Designing a minibinder for Clostridium acetobutylicum bacteriohemerythrin

Target sequence: MFVWKDEFELGIDKIDNEHRKLFEIANKGYELLKNEFYVDKYDKIMDIIVELKEYAEFHFSEEEDYLASIGYKKLFTHKLEHDSFIKKVESFNIKEIDYDQDKYIQEMLDFVVTWIKEHILEKDREYID

Starting binder: MDLEKILAILVAAFMLITAADIAFYKKAKKKEGGGGDDDDDDDDDEKVKKAMKKMAKILKEIA

Computed backbone of the complex, before any changes:
């Protein structure tokens, strides 16, 4: 379960509130997983992942509006990166997890780590190192 | 089962992407001669850097 901490705040109230909402959606999923009596846990978690992805699309749109309002000139490039990441998340078929869950979880982990490395860490070493 | 890991990694990734975008803007703005601002820019930049490091640590712990 993710616990919100003040260290996650970026200092932009709307964005910080939307990050708290991401935690709220994910924690609905954690509560579902703790209930061992649910028979269709995977269908319920699929709904949570869809909700999280849809909220992330909204959240990225809000970030893009913020960057536009303060005159950021490379906004279109960031929008393309946002769309690329969302599309890849959509490509993972969570229902196949019922048949080979460790494989799909590892593929998602590898994708996310690789994507962050290639698009953020290699371009922004100062902020991660 | 690692469904909890999927949720955690997605949230951490979405937050880190946003944090990096904000850090990119602040760095680009300083190179252009500071369209703005005054004394608060350094504090905001440090807060964003701390948040990025925390989010990256979550991803590393999950992986």

All structures and binding effects here are predicted by computer, not measured in a laboratory.

1. Which way does affinity move with the binder substitutions p.Leu7Met/p.Ala8Met/p.Ala23Val? Hardly at all, by prediction, so the starting binder remains the parent, the design on which trials are built. Met7 trades the target's Tyr30 for Ala26, Met8 reaches its Phe23, and Val23 loses a backbone hydrogen bond to its Tyr127. Gains and losses may cancel.

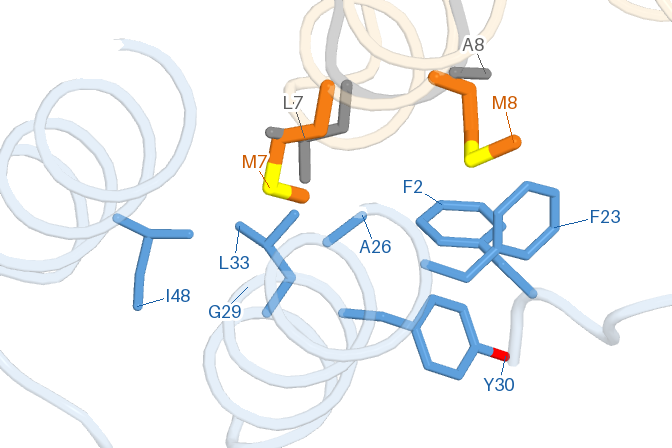
Binder p.Leu7Met/p.Ala8Met near target Phe2, Phe23, Ala26 and Tyr30, with old side chains gray, new ones orange and target residues blue. Dashes in these pictures mark polar contacts in a single prediction; the text counts only contacts that most of the models share.

2. What does p.Ala12Leu/p.Ala23Leu/p.Phe24Gly do to the interaction? It tightens the modelled interaction, and this design becomes the parent. Neither leucine holds a steady contact, and Gly24 gives up packing against target Lys123 and Asp124, so local contacts do not explain the gain. Elsewhere, binder Leu7, Ile22 and Ala56 find additional hydrophobic partners.

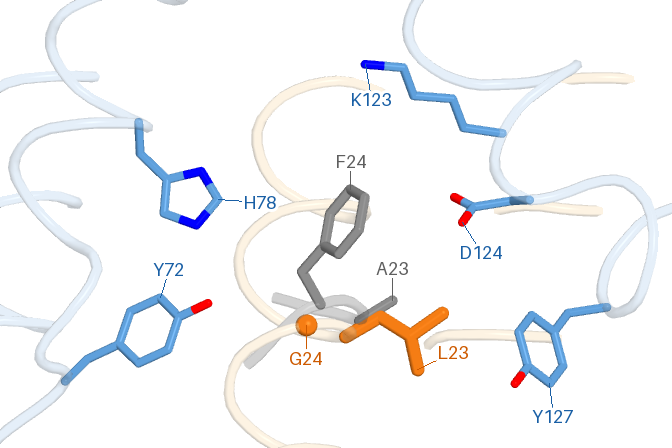
Binder p.Ala23Leu/p.Phe24Gly near target Tyr72, Lys123, Asp124 and Tyr127.

3. Would p.Leu3Phe/p.Ala13Met/p.Phe14Trp/p.Asp21Leu disrupt binding? Yes, predicted binding is severely disrupted, and no reliable complex emerges. Three already packed side chains grow, possibly causing crowding, while leucine cannot make Asp21's hydrogen bonds to target His78 and His82.

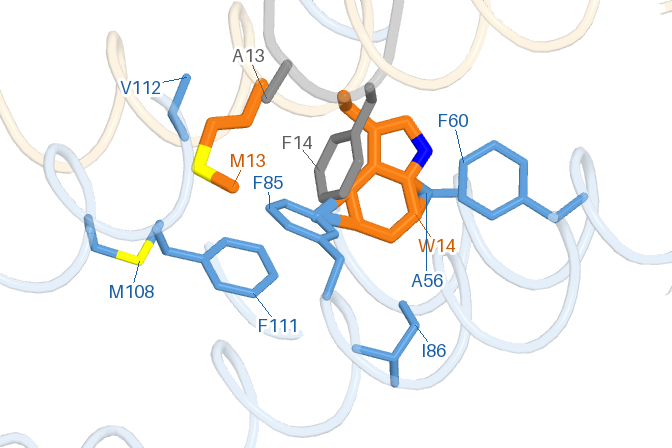
Binder p.Ala13Met/p.Phe14Trp near target Ala56, Phe60 and Phe85.

4. Which way does affinity move with p.Val11Ile/p.Gly24Glu/p.Lys49Gln? Upward in the prediction, and all three are kept. The larger Ile11 exchanges target Phe2 for Ala26. Where glycine only brushed target Tyr72, Glu24 hydrogen-bonds to Tyr72 and His78 and forms a salt bridge with Lys74. Gln49 stays marginal, making the other two likelier contributors.

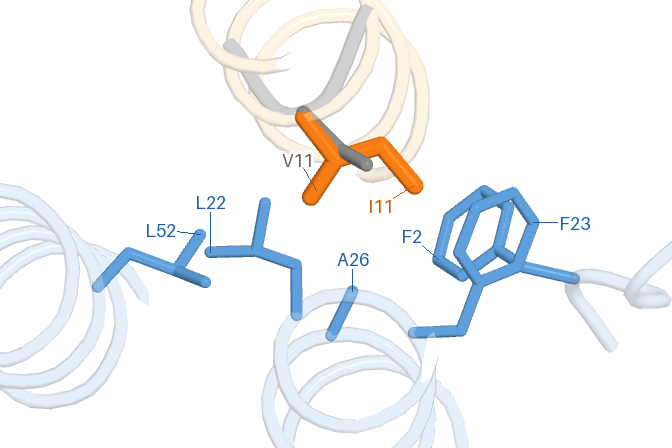
Binder p.Val11Ile near target Leu22, Phe23, Ala26 and Leu52.

5. What does p.Asp2Ser/p.Lys27Leu/p.Ala28Glu do to the interaction? It greatly loosens the predicted interaction, leaving the binder's placement uncertain. Leucine cannot keep Lys27's salt bridge to target Glu126, while the other two positions have no steady contact to lose. That hardly explains so large a drop.

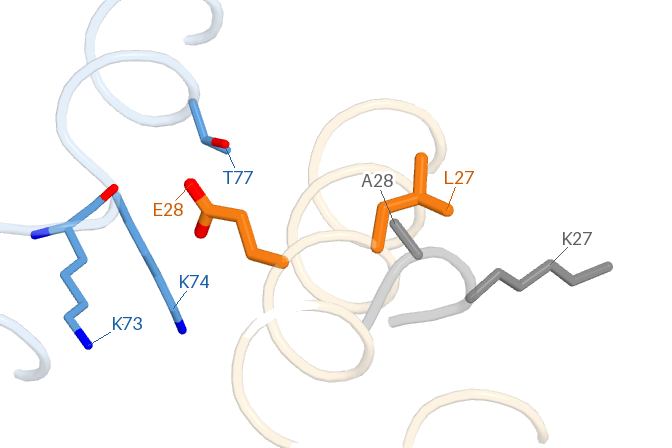
Binder p.Lys27Leu/p.Ala28Glu near target Lys73, Lys74 and Thr77, with the parent overlaid on the new pose.

6. Would p.Asp2Ser/p.Ala8Gln/p.Phe14Ile/p.Ala28Glu disrupt binding? No, modelled binding looks undisturbed, and the parent stays. Ser2 meets target Ile105, Gln8 adds target Tyr30, and Glu28 pairs with target Lys74. The smaller Ile14 keeps the target's Leu22, Ala56 and Phe60 but loses Leu52 and Phe85. Ser2 and Glu28, shared with trial 5, are thus tolerable in this combination.

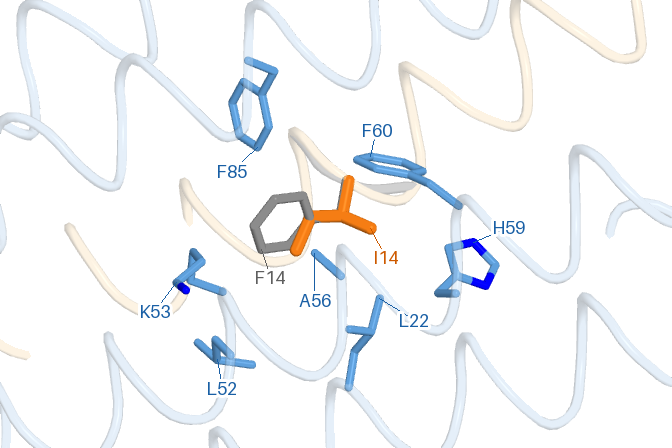
Binder p.Phe14Ile near target Leu22, Leu52, Phe60 and Phe85.

7. Which way does affinity move with p.Leu16Lys/p.Asp21Trp/p.Ile58Val? Steeply downward, by prediction, with no dependable bound structure. Lys16 may bring charge near the target's nonpolar Ile116 and Ile120, bulky Trp21 replaces the partner of its His78 and His82, and Val58 shortens a side chain resting on its Phe8. Any could contribute.

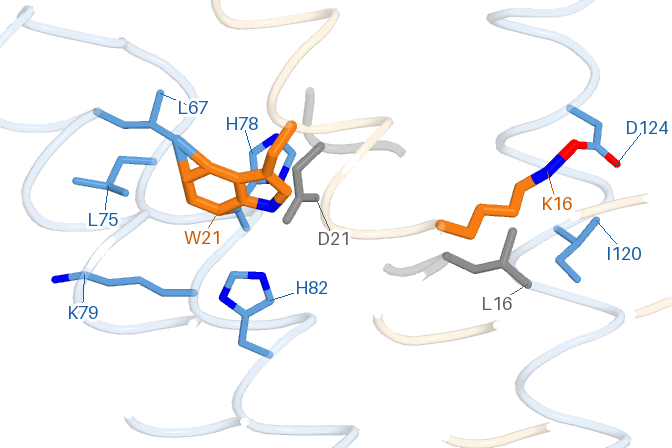
Binder p.Leu16Lys/p.Asp21Trp near target His78, His82 and Ile120.

8. What does p.Ile22Val/p.Lys47Arg/p.Gln49Lys do to the interaction? It loosens the computed interaction sharply. Val22 loses target Ile15 and Tyr66 while gaining Leu10. Arg47 forms a salt bridge with target Glu9 but leaves Leu10 and Gly11. Lys49 sits near the target's similarly charged Arg125. Earlier parents also carry Lys49, so lost packing may matter more than repulsion.

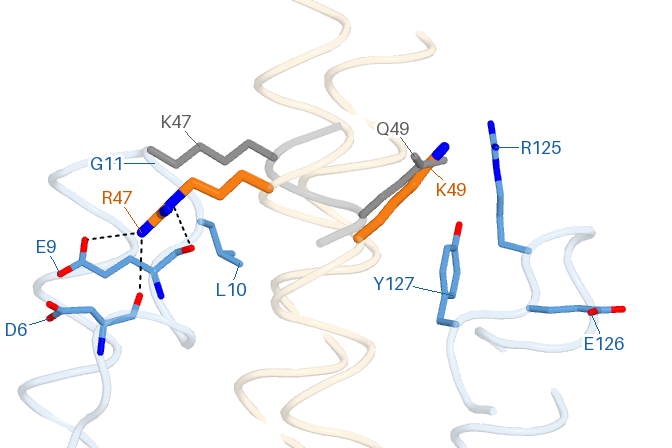
Binder p.Lys47Arg/p.Gln49Lys near target Asp6, Glu9 and Arg125.

9. Would p.Phe14Ile/p.Lys27Leu/p.Asp45Ile/p.Ala56Asn disrupt binding? No, it enhances predicted binding, giving a new parent. Ile14 keeps the phenylalanine's partners except target Leu52, and Leu27 swaps the salt bridge with target Glu126 for packing against Tyr127. Ile45 has no lasting contact, and position 56 still touches target Leu121. Given trials 5 and 6, the benefit may depend on the combination.

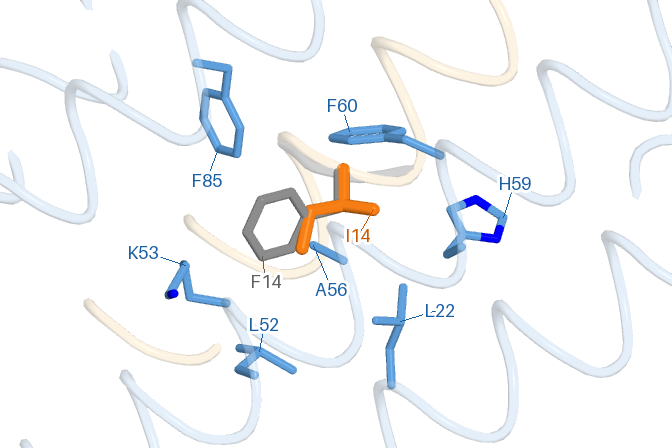
Binder p.Phe14Ile near target Leu22, Ala56, Phe60 and Phe85.

10. Which way does affinity move with p.Ile11Val/p.Leu23Ala/p.Ala51Asn? Downward in the model. Val11 loses target Phe2 and Ala26, and Ala23 only grazes target Tyr127, against which leucine had settled. Asn51 adds hydrogen bonds to the target backbone at Glu7 and Phe8, apparently without making up for the thinner packing.

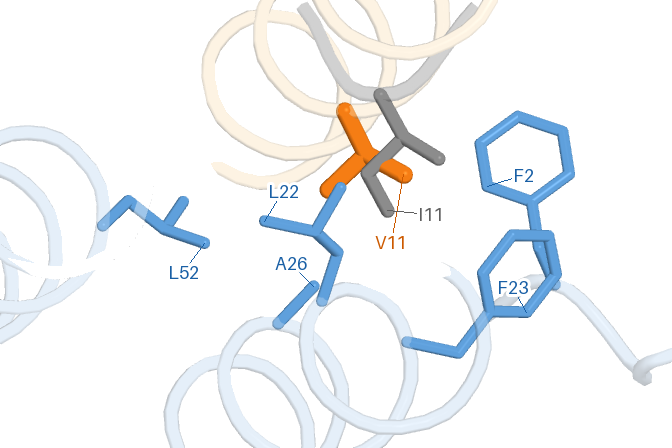
Binder p.Ile11Val near target Phe2, Phe23 and Ala26.

11. What does p.Thr18Tyr/p.Glu24Tyr/p.Lys47Tyr do to the interaction? It drastically loosens the predicted interaction, and no trustworthy arrangement remains. In the parent, Thr18 hydrogen-bonds to target His59 and Glu63, Glu24 pairs with target Lys74, and Lys47 lies along the target's Glu9 loop. Tyrosine removes both charges and may be too large at position 18.

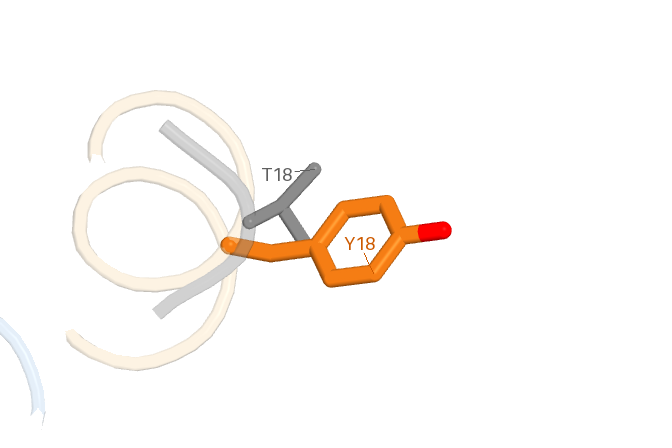
Binder p.Thr18Tyr, with the parent overlaid on the new pose.

12. Would p.Lys47Arg/p.Ala51Asn/p.Asn56Arg disrupt binding? Yes, computed binding weakens. Arg47 and Arg56 gain salt bridges to target Glu9 and Asp124, respectively, and Asn51 bonds to the target backbone. However, positions 47 and 51 give up packing against target Phe8, Leu10 and Gly11. The new polar pairs may not repay that loss and the cost of shedding water.

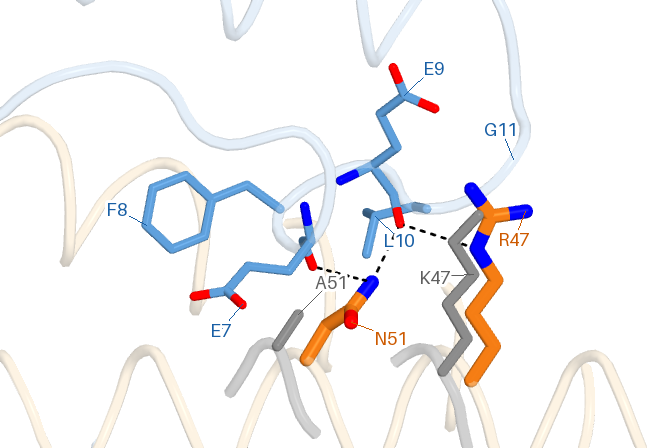
Binder p.Lys47Arg/p.Ala51Asn near target Glu7, Phe8, Glu9 and Leu10.

13. Which way does affinity move with p.Ile11Val/p.Val48Ile/p.Gln49Glu? Downward, the prediction says. Ile48 retains target Leu10 and Glu49 gains a salt bridge to target Arg125, but Val11 again loses target Phe2 and Ala26. The repetition suggests that isoleucine's extra carbon fills useful space at position 11.

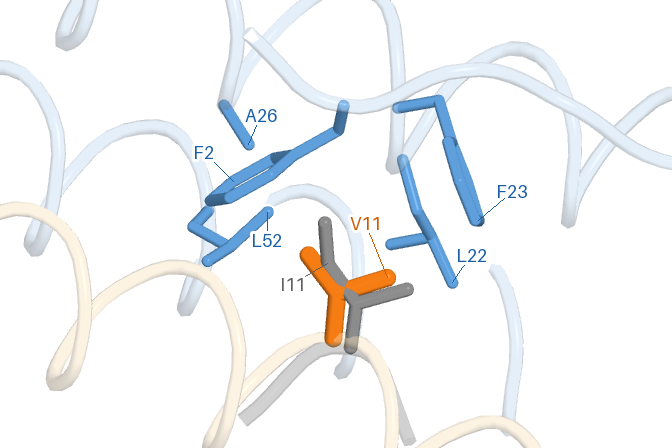
Binder p.Ile11Val near target Phe2, Ala26 and Leu52.

14. What does p.Ile11Val/p.Lys47Arg/p.Ala51Asn do to the interaction? It loosens the modelled interaction. Val11 sheds the same contacts, Arg47 keeps only target Leu10, and Asn51 again bonds to the target backbone. Each has appeared in other setbacks, never alone, so their effects cannot be separated.

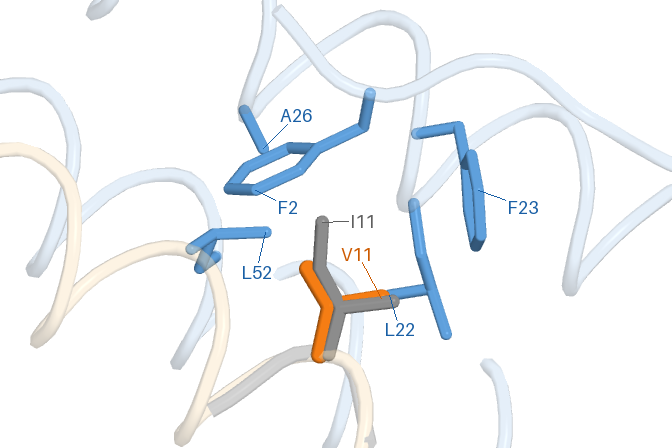
Binder p.Ile11Val near target Leu22, Phe23 and Ala26.

15. Would p.Ile17Leu/p.Met52Trp/p.Ile58Met disrupt binding? No, predicted binding holds about level, and the parent is retained. Leu17 loses target Ile116, and Met58 loses target Phe2. Trp52 spreads beyond target Ile128 to Ile120, Lys123, Asp124 and Tyr127, a broader contact that may merely offset those losses.

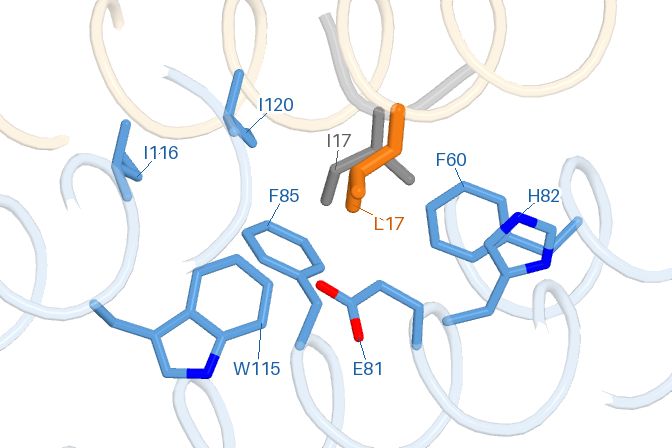
Binder p.Ile17Leu near target Phe60, Phe85, Trp115 and Ile116.

16. Which way does affinity move with p.Ile6Met/p.Asp21Leu/p.Asn56Trp? Downward, as computed. Met6 trades target Met108 and Leu109 for Phe92, and Trp56 adds target Ile116 and Lys117. Leu21 removes a negative charge near target Glu63 and Glu81 but touches His78 and His82 without hydrogen bonds, which may be worth more than the relief from repulsion.

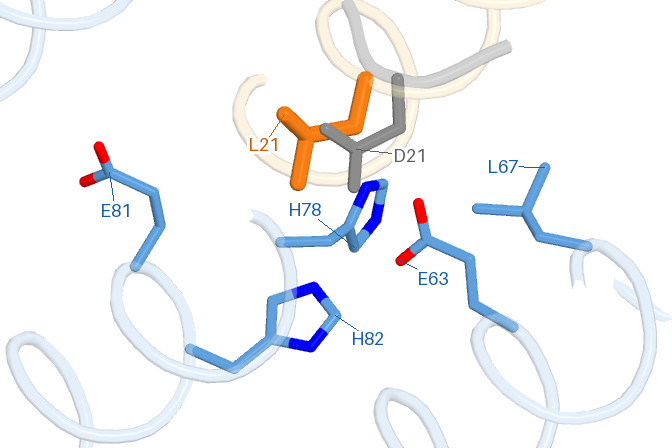
Binder p.Asp21Leu near target Glu63, His78, Glu81 and His82.

17. What does p.Leu12Ile/p.Leu27Lys/p.Gln49Glu do to the interaction? Nothing notable is predicted, so the parent stands. Ile12 loses target Phe2. Lys27 replaces packing against target Tyr127 with hydrogen bonds to it and to the Asp124 backbone, and Glu49 also bonds to that tyrosine. This patch seems to accept polar or nonpolar partners.

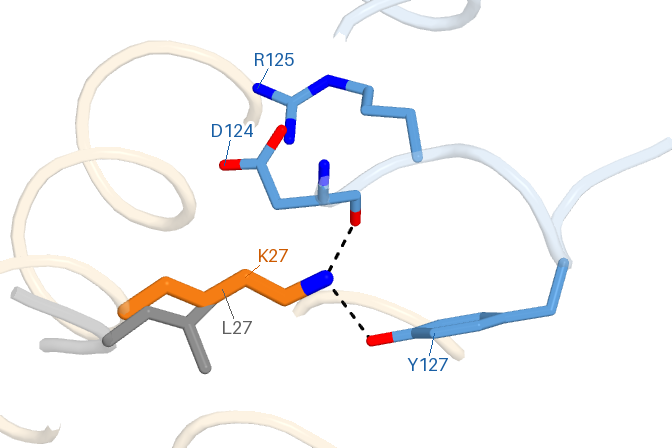
Binder p.Leu27Lys near target Asp124, Arg125 and Tyr127.

18. Would p.Ala8Phe/p.Asp21Ser/p.Lys47His disrupt binding? Yes, binding is expected to weaken. Binder Phe8 adds target Phe23, while His47 bonds to the backbone of target Glu9 but packs only against Leu10. Ser21 hydrogen-bonds to target Glu63 and His78 yet misses His82, suggesting that polarity alone may not replace aspartate.

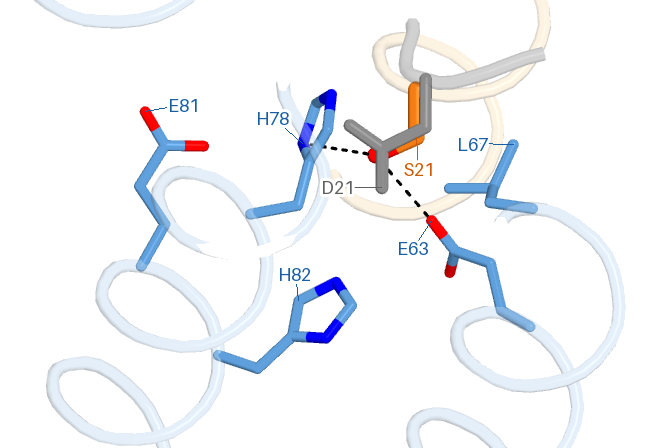
Binder p.Asp21Ser near target Glu63, His78 and His82.

The best design comes from trial 9 and also builds on trials 2 and 4. It is predicted to bind far better than the starting binder, with moderate confidence in its interface.

Final binder: MDLEKILAILILAIMLITAADILEYKLAKKKEGGGGDDDDDDDDIEKVQKAMKKMNKILKEIA

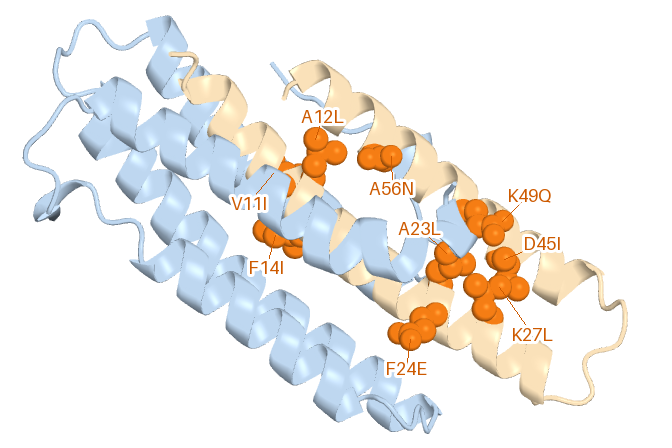
The final complex, with the target pale blue, the binder pale orange and side chains that differ from the start as orange spheres.

The predictions favor a largely hydrophobic first helix. Binder Leu3, Ile6, Leu7 and Leu10 pack around target Tyr30, Ile45 and Ile49, while binder Ile11, Ile14 and Ile17 meet target Leu22, Phe23, Phe60 and Phe85. Isoleucine looks preferable to valine at binder position 11 and, less certainly, 22. This helix also appears to need well-placed polar groups: a small hydroxyl-bearing Thr18 for target His59 and Glu63, Asp21 for target His78 and His82, and Glu24 for target Lys74 and His78. On the binder's second helix, Lys47 and a small Ala51 suit the target's stretch from Phe8 to Gly11.

The predictions disfavor designs that replace binder Asp21, Lys47 or Ala51, or put larger aromatics at positions 14 and 18, and extra salt bridges do not reliably make up for lost packing. Every trial combines substitutions, so each of these preferences remains an inference.